# Side-chain replacements in a minibinder against an archaeal protein

The target is an archaeal phosphomevalonate dehydratase small subunit-like domain-containing protein.

Target sequence: MGLGRVLVGGAGRGRPLVLDSPISPLGDIDPERGTLRGTGEELRGRLLMFPYAVGSSVGSYVLYSIASRGLAPAAVLVRRADPMLVSGCALGGIPLAELGDAYDGAKSVLSGCGLARFSASVGGGLELACEGSS

Starting minibinder: QPISIKDIFRVIDNLAKIIENMDDKDYSEEIFMIVLSEFKEIVSNVSISKEEAEELKKMLYDFVEKNFPDNPEIQKEAKELIKLLDEKVKQ

Folding the sequences together gives this model.
């Protein structure tokens, strides 16, 4: 059995982007460029990890918007998922896993990892492996 | 890139899987309310044939009756989306 609970399924590979702070999609993401406003880091194709999302339901539109532009992360991995995040990922087809107690272990796998592979199946959980050091 | 009506059908399929694996009715209702709001925005901005509109209306009605039969607010919002689909086809 895989880790946590998969809310939107998918599989792929990507460079991890592990953030220690919550993300406000409306406040922190530039929807036209698919980047984090504070750092300029590109989200496209990344395995994006952060503890939880904050902000209003308008944030779901930002996630949908980056996905419709082909700029979405390959997956979103969180400790806890709120309805706004689930809605945005479902609308955008962005794989989403809520890891709960498994979050810190998964963060350990991704920290220092240059390329990771994931497989997320609804009902089956998240399979995650580091394929190369950064 | 223009979104298509087929994206709405895909999202409904994804939501069915989410709801089947979710053990929290209030959480599922909150998710679907957000999605309905976004569907209204999407429908306002795409071209839709009469056949597509009829298919989507039936799918939406059946989905709400199956998954949210006891939620009058969801039913009201879904009827508003159905009305928007009717108005869109007239244009």
């Amino acid at each position: 059995m895989g880790l946590g609970r998969v809310l939107v399924g998918g599989a792929g590979r990507g460079r991890p982007l592990v953030l220690d702070s919550p993300i406000s999609p409306l406040g922190d993401i530039d929807p036209e460029r698919g980047t984090l406003r504070g750092t300029g880091e590109e989200l496209r194709g990344r395995l994006l990890m952060f503890p939880y999302a904050v902000g209003s339901s308008v944030g779901s539109y930002v996630l949908y918007s980056i996905a419709s532009r082909g700029l979405a992360p390959a997956a979103v991995l969180v400790r806890r998922a709120d309805p706004m995040l689930v809605s945005g990922c479902a609308l955008g087809g962005i794989p989403l896993a809520e890891l709960g107690d498994a979050y810190d272990g998964a963060k350990s796998v991704l920290s220092g990892c240059g390329l990771a592979r994931f497989s997320a199946s609804v009902g089956g959980g998240l399979e995650l492996a580091c394929e190369g050091s950064s | 890139q223009p979104i298509s009506i087929k994206d709405i059908f895909r999202v409904i399929d994804n939501l069915a899987k989410i709801i089947e694996n979710m053990d929290d009715k209030d959480y599922s209702e909150e998710i679907f309310m957000i999605v309905l709001s976004e569907f209204k925005e999407i429908v306002s901005n795409v071209s839709i044939s009469k056949e597509e509109a009829e298919e989507l209306k039936k799918m939406l009605y059946d989905f709400v009756e199956k998954n949210f039969p006891d939620n009058p607010e969801i039913q009201k919002e879904a009827k508003e989306l159905i009305k928007l689909l009717d108005e869109k086809v007239k244009q």

All structures and effects on binding described here are computed by a structure prediction model, not measured in a laboratory.

## Trial 1: Tyr27 to Leu, Glu30 to Gly, Ile34 to Leu, Val35 to Thr

With these replacements, the binder is predicted to bind much more weakly than the starting design, our first template. The original residues, all in the binder's second helix, cover a target surface including Pro83, Ser87 and Leu91. The variant has no reliable placement, so lost packing is only a plausible explanation.

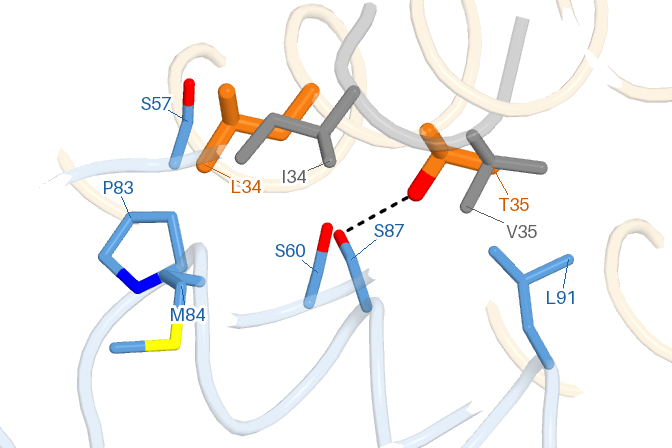
Ile34 to Leu and Val35 to Thr near target Pro83, Ser87 and Leu91, with old side chains gray, new ones orange and target residues blue. Only one of the repeated predictions is pictured each time, with dashes for its possible hydrogen bonds; the text goes by what most predictions agree on, which may be fewer bonds.

## Trial 2: Tyr27 to Val, Glu30 to Asp, Ile31 to Leu, Glu38 to Arg

Predicted binding is far weaker, and the template stays. Binder Ile31 originally rests against target Pro83 and Val86, and Glu38 against Tyr61 and Leu91. The set shortens side chains 27 and 30 and reverses the charge at 38, but the docking is too uncertain to show which matters.

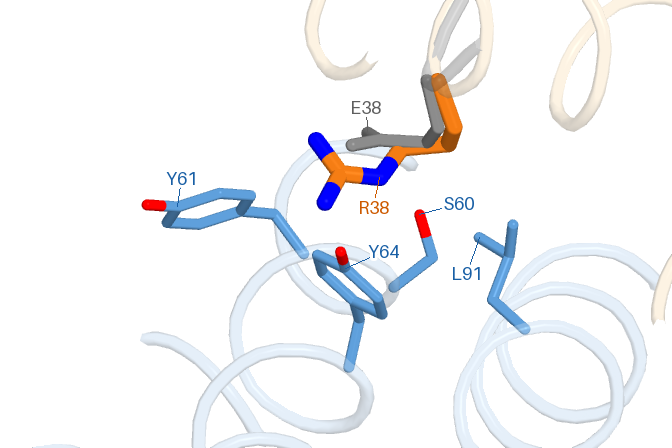
Glu38 to Arg, superposed on the template's pose, near target Tyr61 and Leu91.

## Trial 3: Ile3 to Pro, Ile18 to Phe, Ile34 to Pro, Phe39 to Asp

This combination is expected to reduce affinity sharply and is dropped. In the template, binder Ile3 meets target Tyr64, Ile18 meets Leu7, and Phe39 meets Leu91. No dependable complex emerges, perhaps because proline disrupts the second helix and aspartate puts charge into a nonpolar contact.

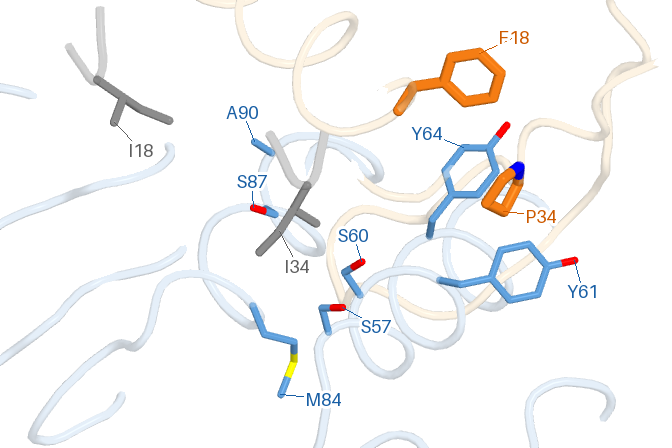
Ile34 to Pro and Ile18 to Phe, overlaid on the template's pose, with target Ser57, Met84 and Ser87.

## Trial 4: Asn14 to Met, Glu30 to Leu, Val35 to Trp, Phe39 to Trp

The variant is predicted to bind far more weakly, leaving the template unchanged. Binder Val35 and Phe39 both lie against target Leu91, where a pair of tryptophans may be too bulky. That remains a guess, since the model cannot position this binder with confidence.

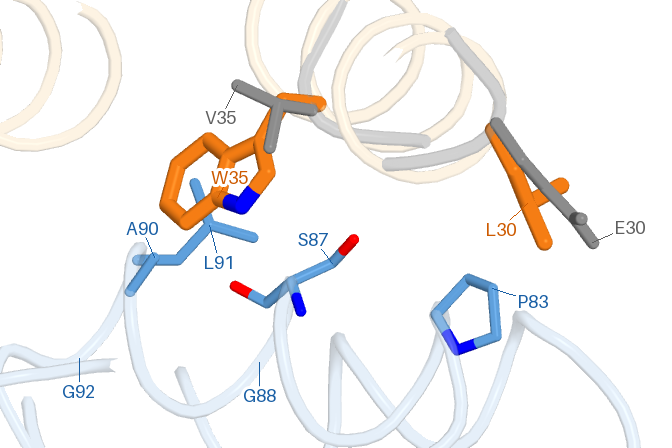
Val35 to Trp and Glu30 to Leu, superposed on the template's pose, near target Pro83, Ser87 and Leu91.

## Trial 5: Gln1 to Asn

Shortening Gln1 to Asn leaves predicted binding essentially unchanged, and the template is retained. Either amide at the binder's tip only grazes target Ser68. Elsewhere, binder Asn21 loses touch with target Val122 at no apparent cost.

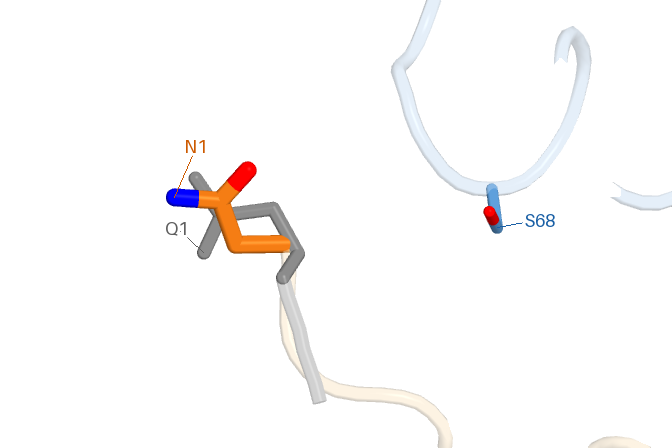
Gln1 to Asn beside target Ser68.

## Trial 6: Tyr27 to Phe

With Tyr27 changed to Phe, the binder is predicted to bind much more tightly and becomes the template. The tyrosine hydrogen-bonds to the backbone of target Ala81 and leans on Asp82 and Pro83. Phenylalanine gives up that bond but nestles against all of these residues and Val86. Removing the hydroxyl probably lets the ring settle better on this partly nonpolar patch.

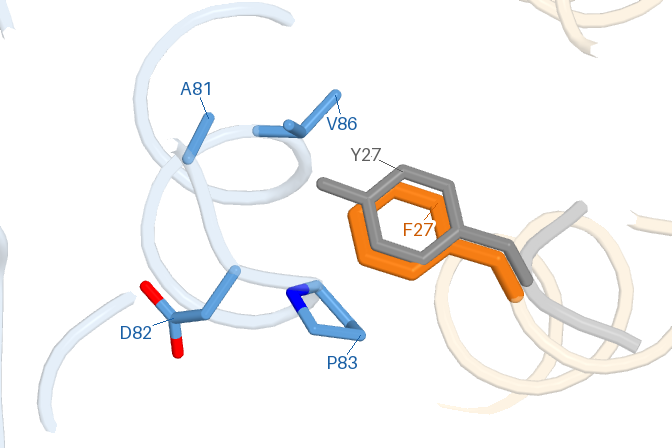
Tyr27 to Phe among target Ala81, Asp82, Pro83 and Val86.

## Trial 7: Phe27 to Leu, Glu38 to Lys

Predicted binding is much weaker for this pair, which is discarded. It removes the binder's ring from beside target Pro83 and reverses the charge next to Tyr61 and Leu91. Either could be responsible, and the model offers no trustworthy arrangement to inspect.

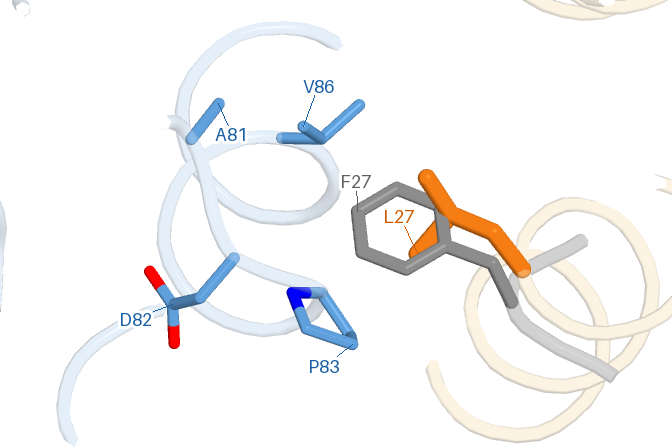
Phe27 to Leu near target Ala81, Asp82, Pro83 and Val86.

## Trial 8: Asn21 to His, Met22 to Asn

Together these replacements are expected to enhance affinity greatly, and both enter the template. At the end of the binder's first helix, Asn21 touches target Val122, whereas histidine meets Gly123. In the following loop, methionine only brushes target Arg5 and Leu7, while asparagine hydrogen-bonds to Arg5, a natural partner for its amide oxygen.

Binder Asp7 also gains contact with target Tyr64, and Asn14 with Val8 and the Leu7 backbone. The whole helix may be better seated, though neither replacement can be credited alone.

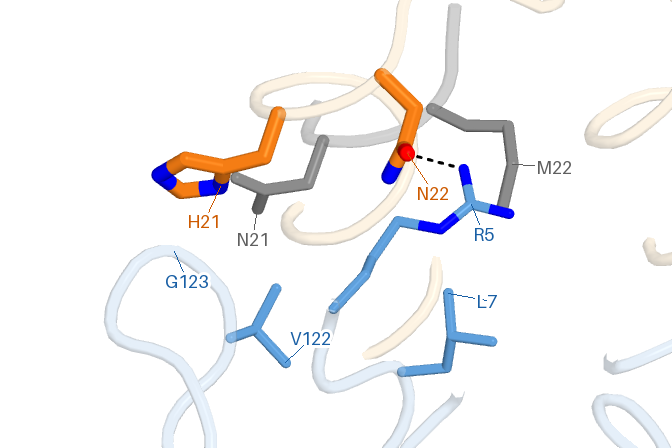
Asn21 to His and Met22 to Asn with target Arg5, Leu7, Val122 and Gly123.

## Trial 9: Asp7 to Met

Changing Asp7 to Met is expected to reduce affinity, so aspartate stays. In the template, this first-helix residue both touches target Tyr64 and hydrogen-bonds to it. Methionine keeps only the packing, suggesting that the polar interaction is useful here.

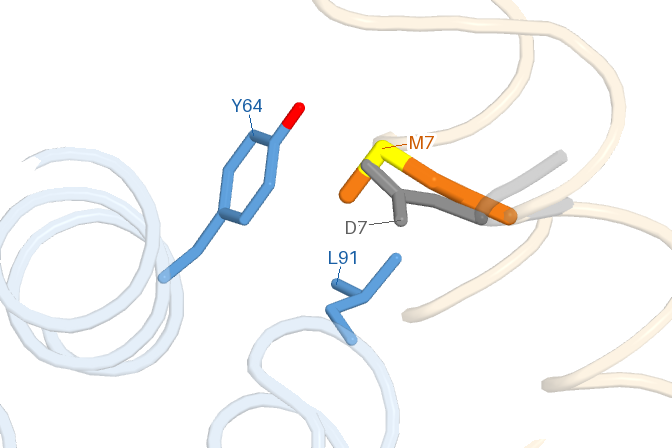
Asp7 to Met near target Tyr64 and Leu91.

## Trial 10: Asn22 to Thr, Glu30 to Trp, Ile34 to Thr, Val35 to Thr

This binder is predicted to bind much more weakly and is set aside. Its Thr22 loses the hydrogen bond to target Arg5. Binder Ile34 spans target Ser57, Pro83, Met84 and Ser87, but threonine reaches only Pro83, and Thr35 leaves Leu91. Trp30 adds contact with target Asp82, while Phe27 loses Asp82 and Pro83. Thinner packing along the second helix may outweigh the contacts gained.

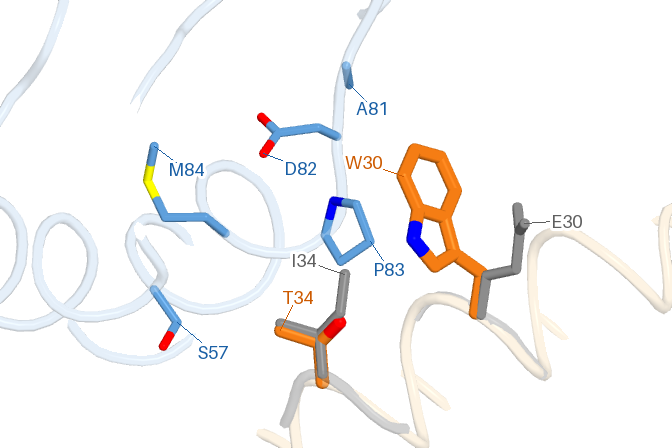
Ile34 to Thr and Glu30 to Trp near target Ser57, Asp82, Pro83 and Met84, with the old binder superposed on the new pose.

## Trial 11: Asn22 to Asp, Phe27 to Leu

A large reduction in affinity is expected, and the template stands. Aspartate could in principle pair with target Arg5, as binder Asn22 does, but no convincing pose is found. Leu27 has now appeared repeatedly in weaker predictions, which casts suspicion on losing the ring, although it is never tested alone.

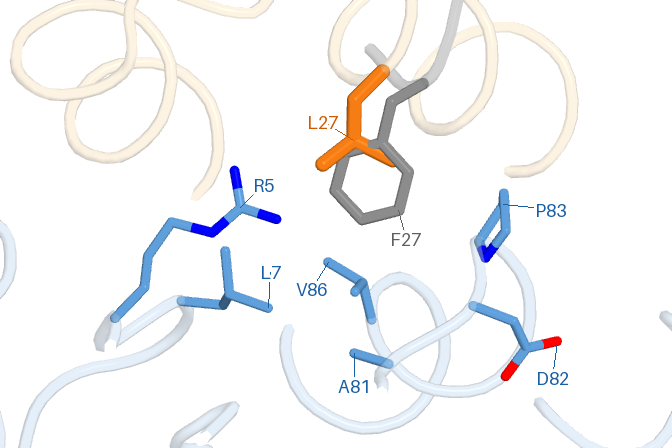
Phe27 to Leu with target Leu7, Asp82, Pro83 and Val86.

## Trial 12: Arg10 to Val, Ile18 to Leu, Glu30 to Asp, Phe39 to Trp

Predicted binding is far weaker, so none of these is kept. Binder Arg10 hydrogen-bonds to the target backbone at Ala90 and Leu91, while valine makes no lasting contact. Leu18, Asp30 and Trp39 keep their respective target partners, Leu7, Pro83 and Leu91. Binder Asp7 also lets go of target Tyr64, and Gln1 of Ser68, so loosening of the binder's N-terminal region is a likely contributor.

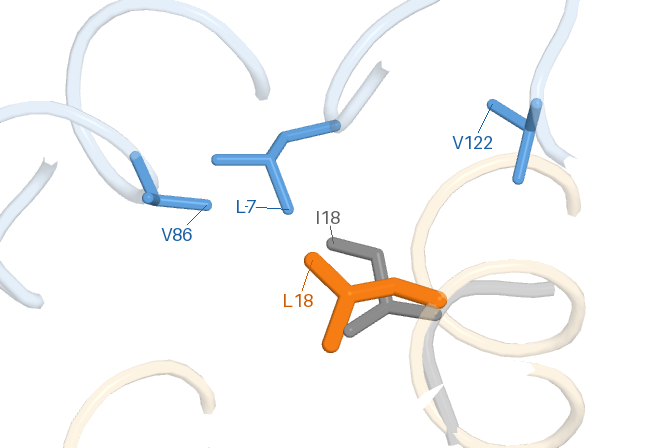
Ile18 to Leu near target Leu7, Val86 and Val122.

## Trial 13: Ile31 to Thr

On its own, Ile31 to Thr is expected to reduce affinity severely, and isoleucine stays. Its side chain lies against target Pro83 and Val86, and its backbone hydrogen-bonds to Ser87. With the smaller, polar threonine, the binder's position becomes uncertain, suggesting that this hydrophobic contact anchors the second helix.

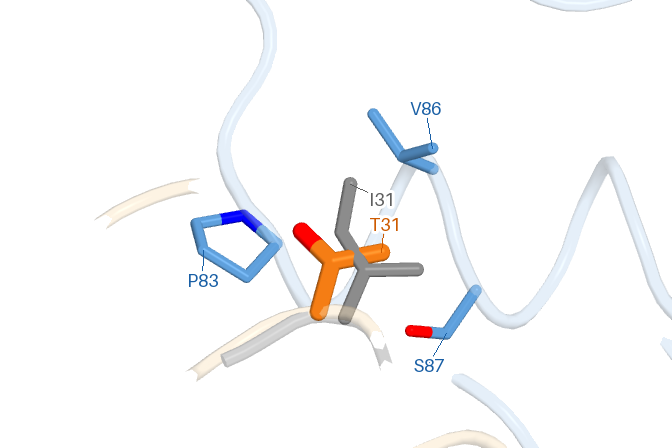
Ile31 to Thr beside target Pro83, Val86 and Ser87.

## Trial 14: Val11 to Ala, Asn14 to Arg, Phe32 to Met, Val35 to Thr

Predicted binding is stronger, and the whole set joins the template. Binder Ala11 retains valine's contact with target Leu91 but not Ala90. Arg14 trades asparagine's partners, target Leu7 and Val8, for Ala90 and Gly93, hydrogen-bonding to the Ala90 backbone. Thr35 exchanges valine's packing for hydrogen bonds with target Ser87, and neither residue at binder position 32 steadily engages the target.

Binder Glu38 also gains a hydrogen bond to target Ser60, although Arg10 loses its bond to Leu91. The new polar contacts may explain the gain, but no replacement is isolated, and Thr35 also occurs in trials 1 and 10.

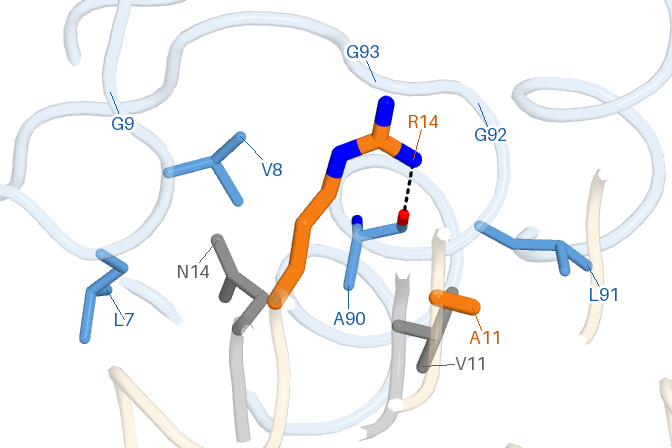
Asn14 to Arg and Val11 to Ala near target Leu7, Val8, Ala90, Leu91 and Gly93.

## Trial 15: Ala11 to Arg, Asn22 to Ser

The pair is predicted to bind far more weakly and is not carried forward. Binder Arg11 adds hydrogen bonds to target Ser87 and contact with Ala90, yet Ser22 no longer holds Arg5, and binder Asp7 separates from target Tyr64. The long arginine may displace the first helix, or the shortened loop residue may release it.

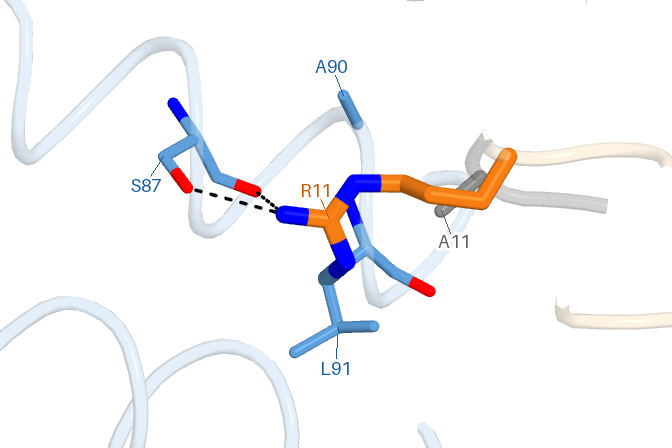
Ala11 to Arg beside target Ser87, Ala90 and Leu91.

## Trial 16: Lys17 to Glu

Predicted binding is about the same with Lys17 changed to Glu, so the template remains. The binder's lysine skims target Val122, and glutamate sits against it more fully. Charge seems to matter little beside this uncharged residue.

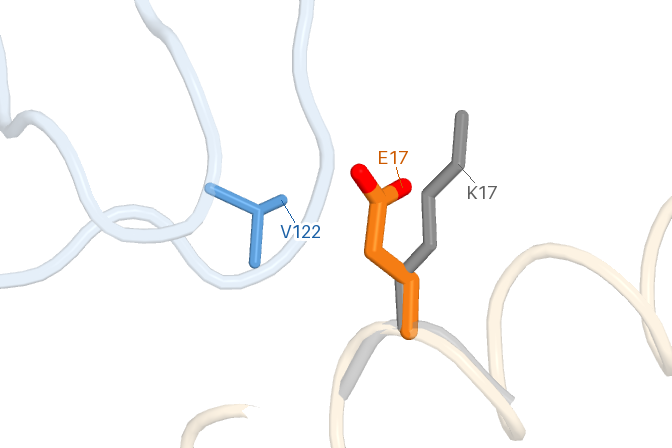
Lys17 to Glu next to target Val122.

## The final design and what the target favors

The best design comes from trial 14. It carries Ala11, Arg14, His21, Asn22, Phe27, Met32 and Thr35, and is predicted to bind much more tightly than the start, with a confidently modelled interface.

Final minibinder: QPISIKDIFRAIDRLAKIIEHNDDKDFSEEIMMITLSEFKEIVSNVSISKEEAEELKKMLYDFVEKNFPDNPEIQKEAKELIKLLDEKVKQ

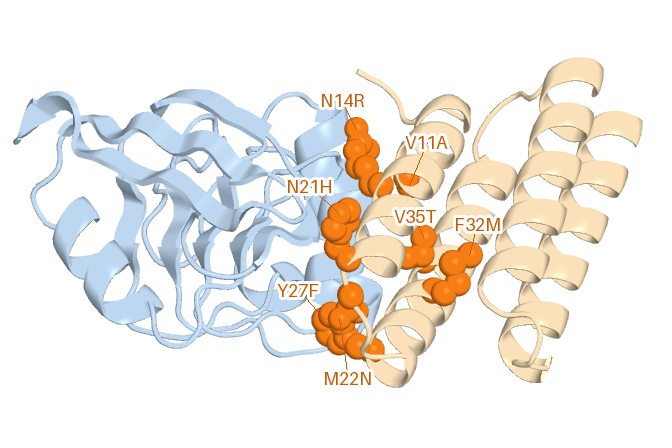
The final complex, with the target pale blue, the binder pale orange and side chains that differ from the start as orange spheres.

The predictions favor a hydrophobic core on the binder's second helix: Phe27 and Ile31 against target Pro83 and Val86, with Ile34 reaching Met84. Single replacements directly support phenylalanine over tyrosine at 27 and isoleucine over threonine at 31. Binder Ile3, Ile18, Phe39 and Ile42 extend the nonpolar contacts to target Tyr64, Leu7 and Leu91.

Around this core, the favored design places polar partners: binder Asp7 for target Tyr64, Arg14 for the Ala90 backbone, Asn22 for Arg5, Thr35 for Ser87 and Glu38 for Ser60. Only Asp7 is tested alone. Binder positions 1 and 17 tolerate the changes tried.

The predictions argue against polar shrinkage at 31 and giving up the hydrogen bond at 7. More tentatively, since the evidence comes from combinations, they disfavor aliphatic residues at 27, proline or threonine at 34, positive charge at 38, and bulky replacements at 11, 35 or 39 around target Leu91.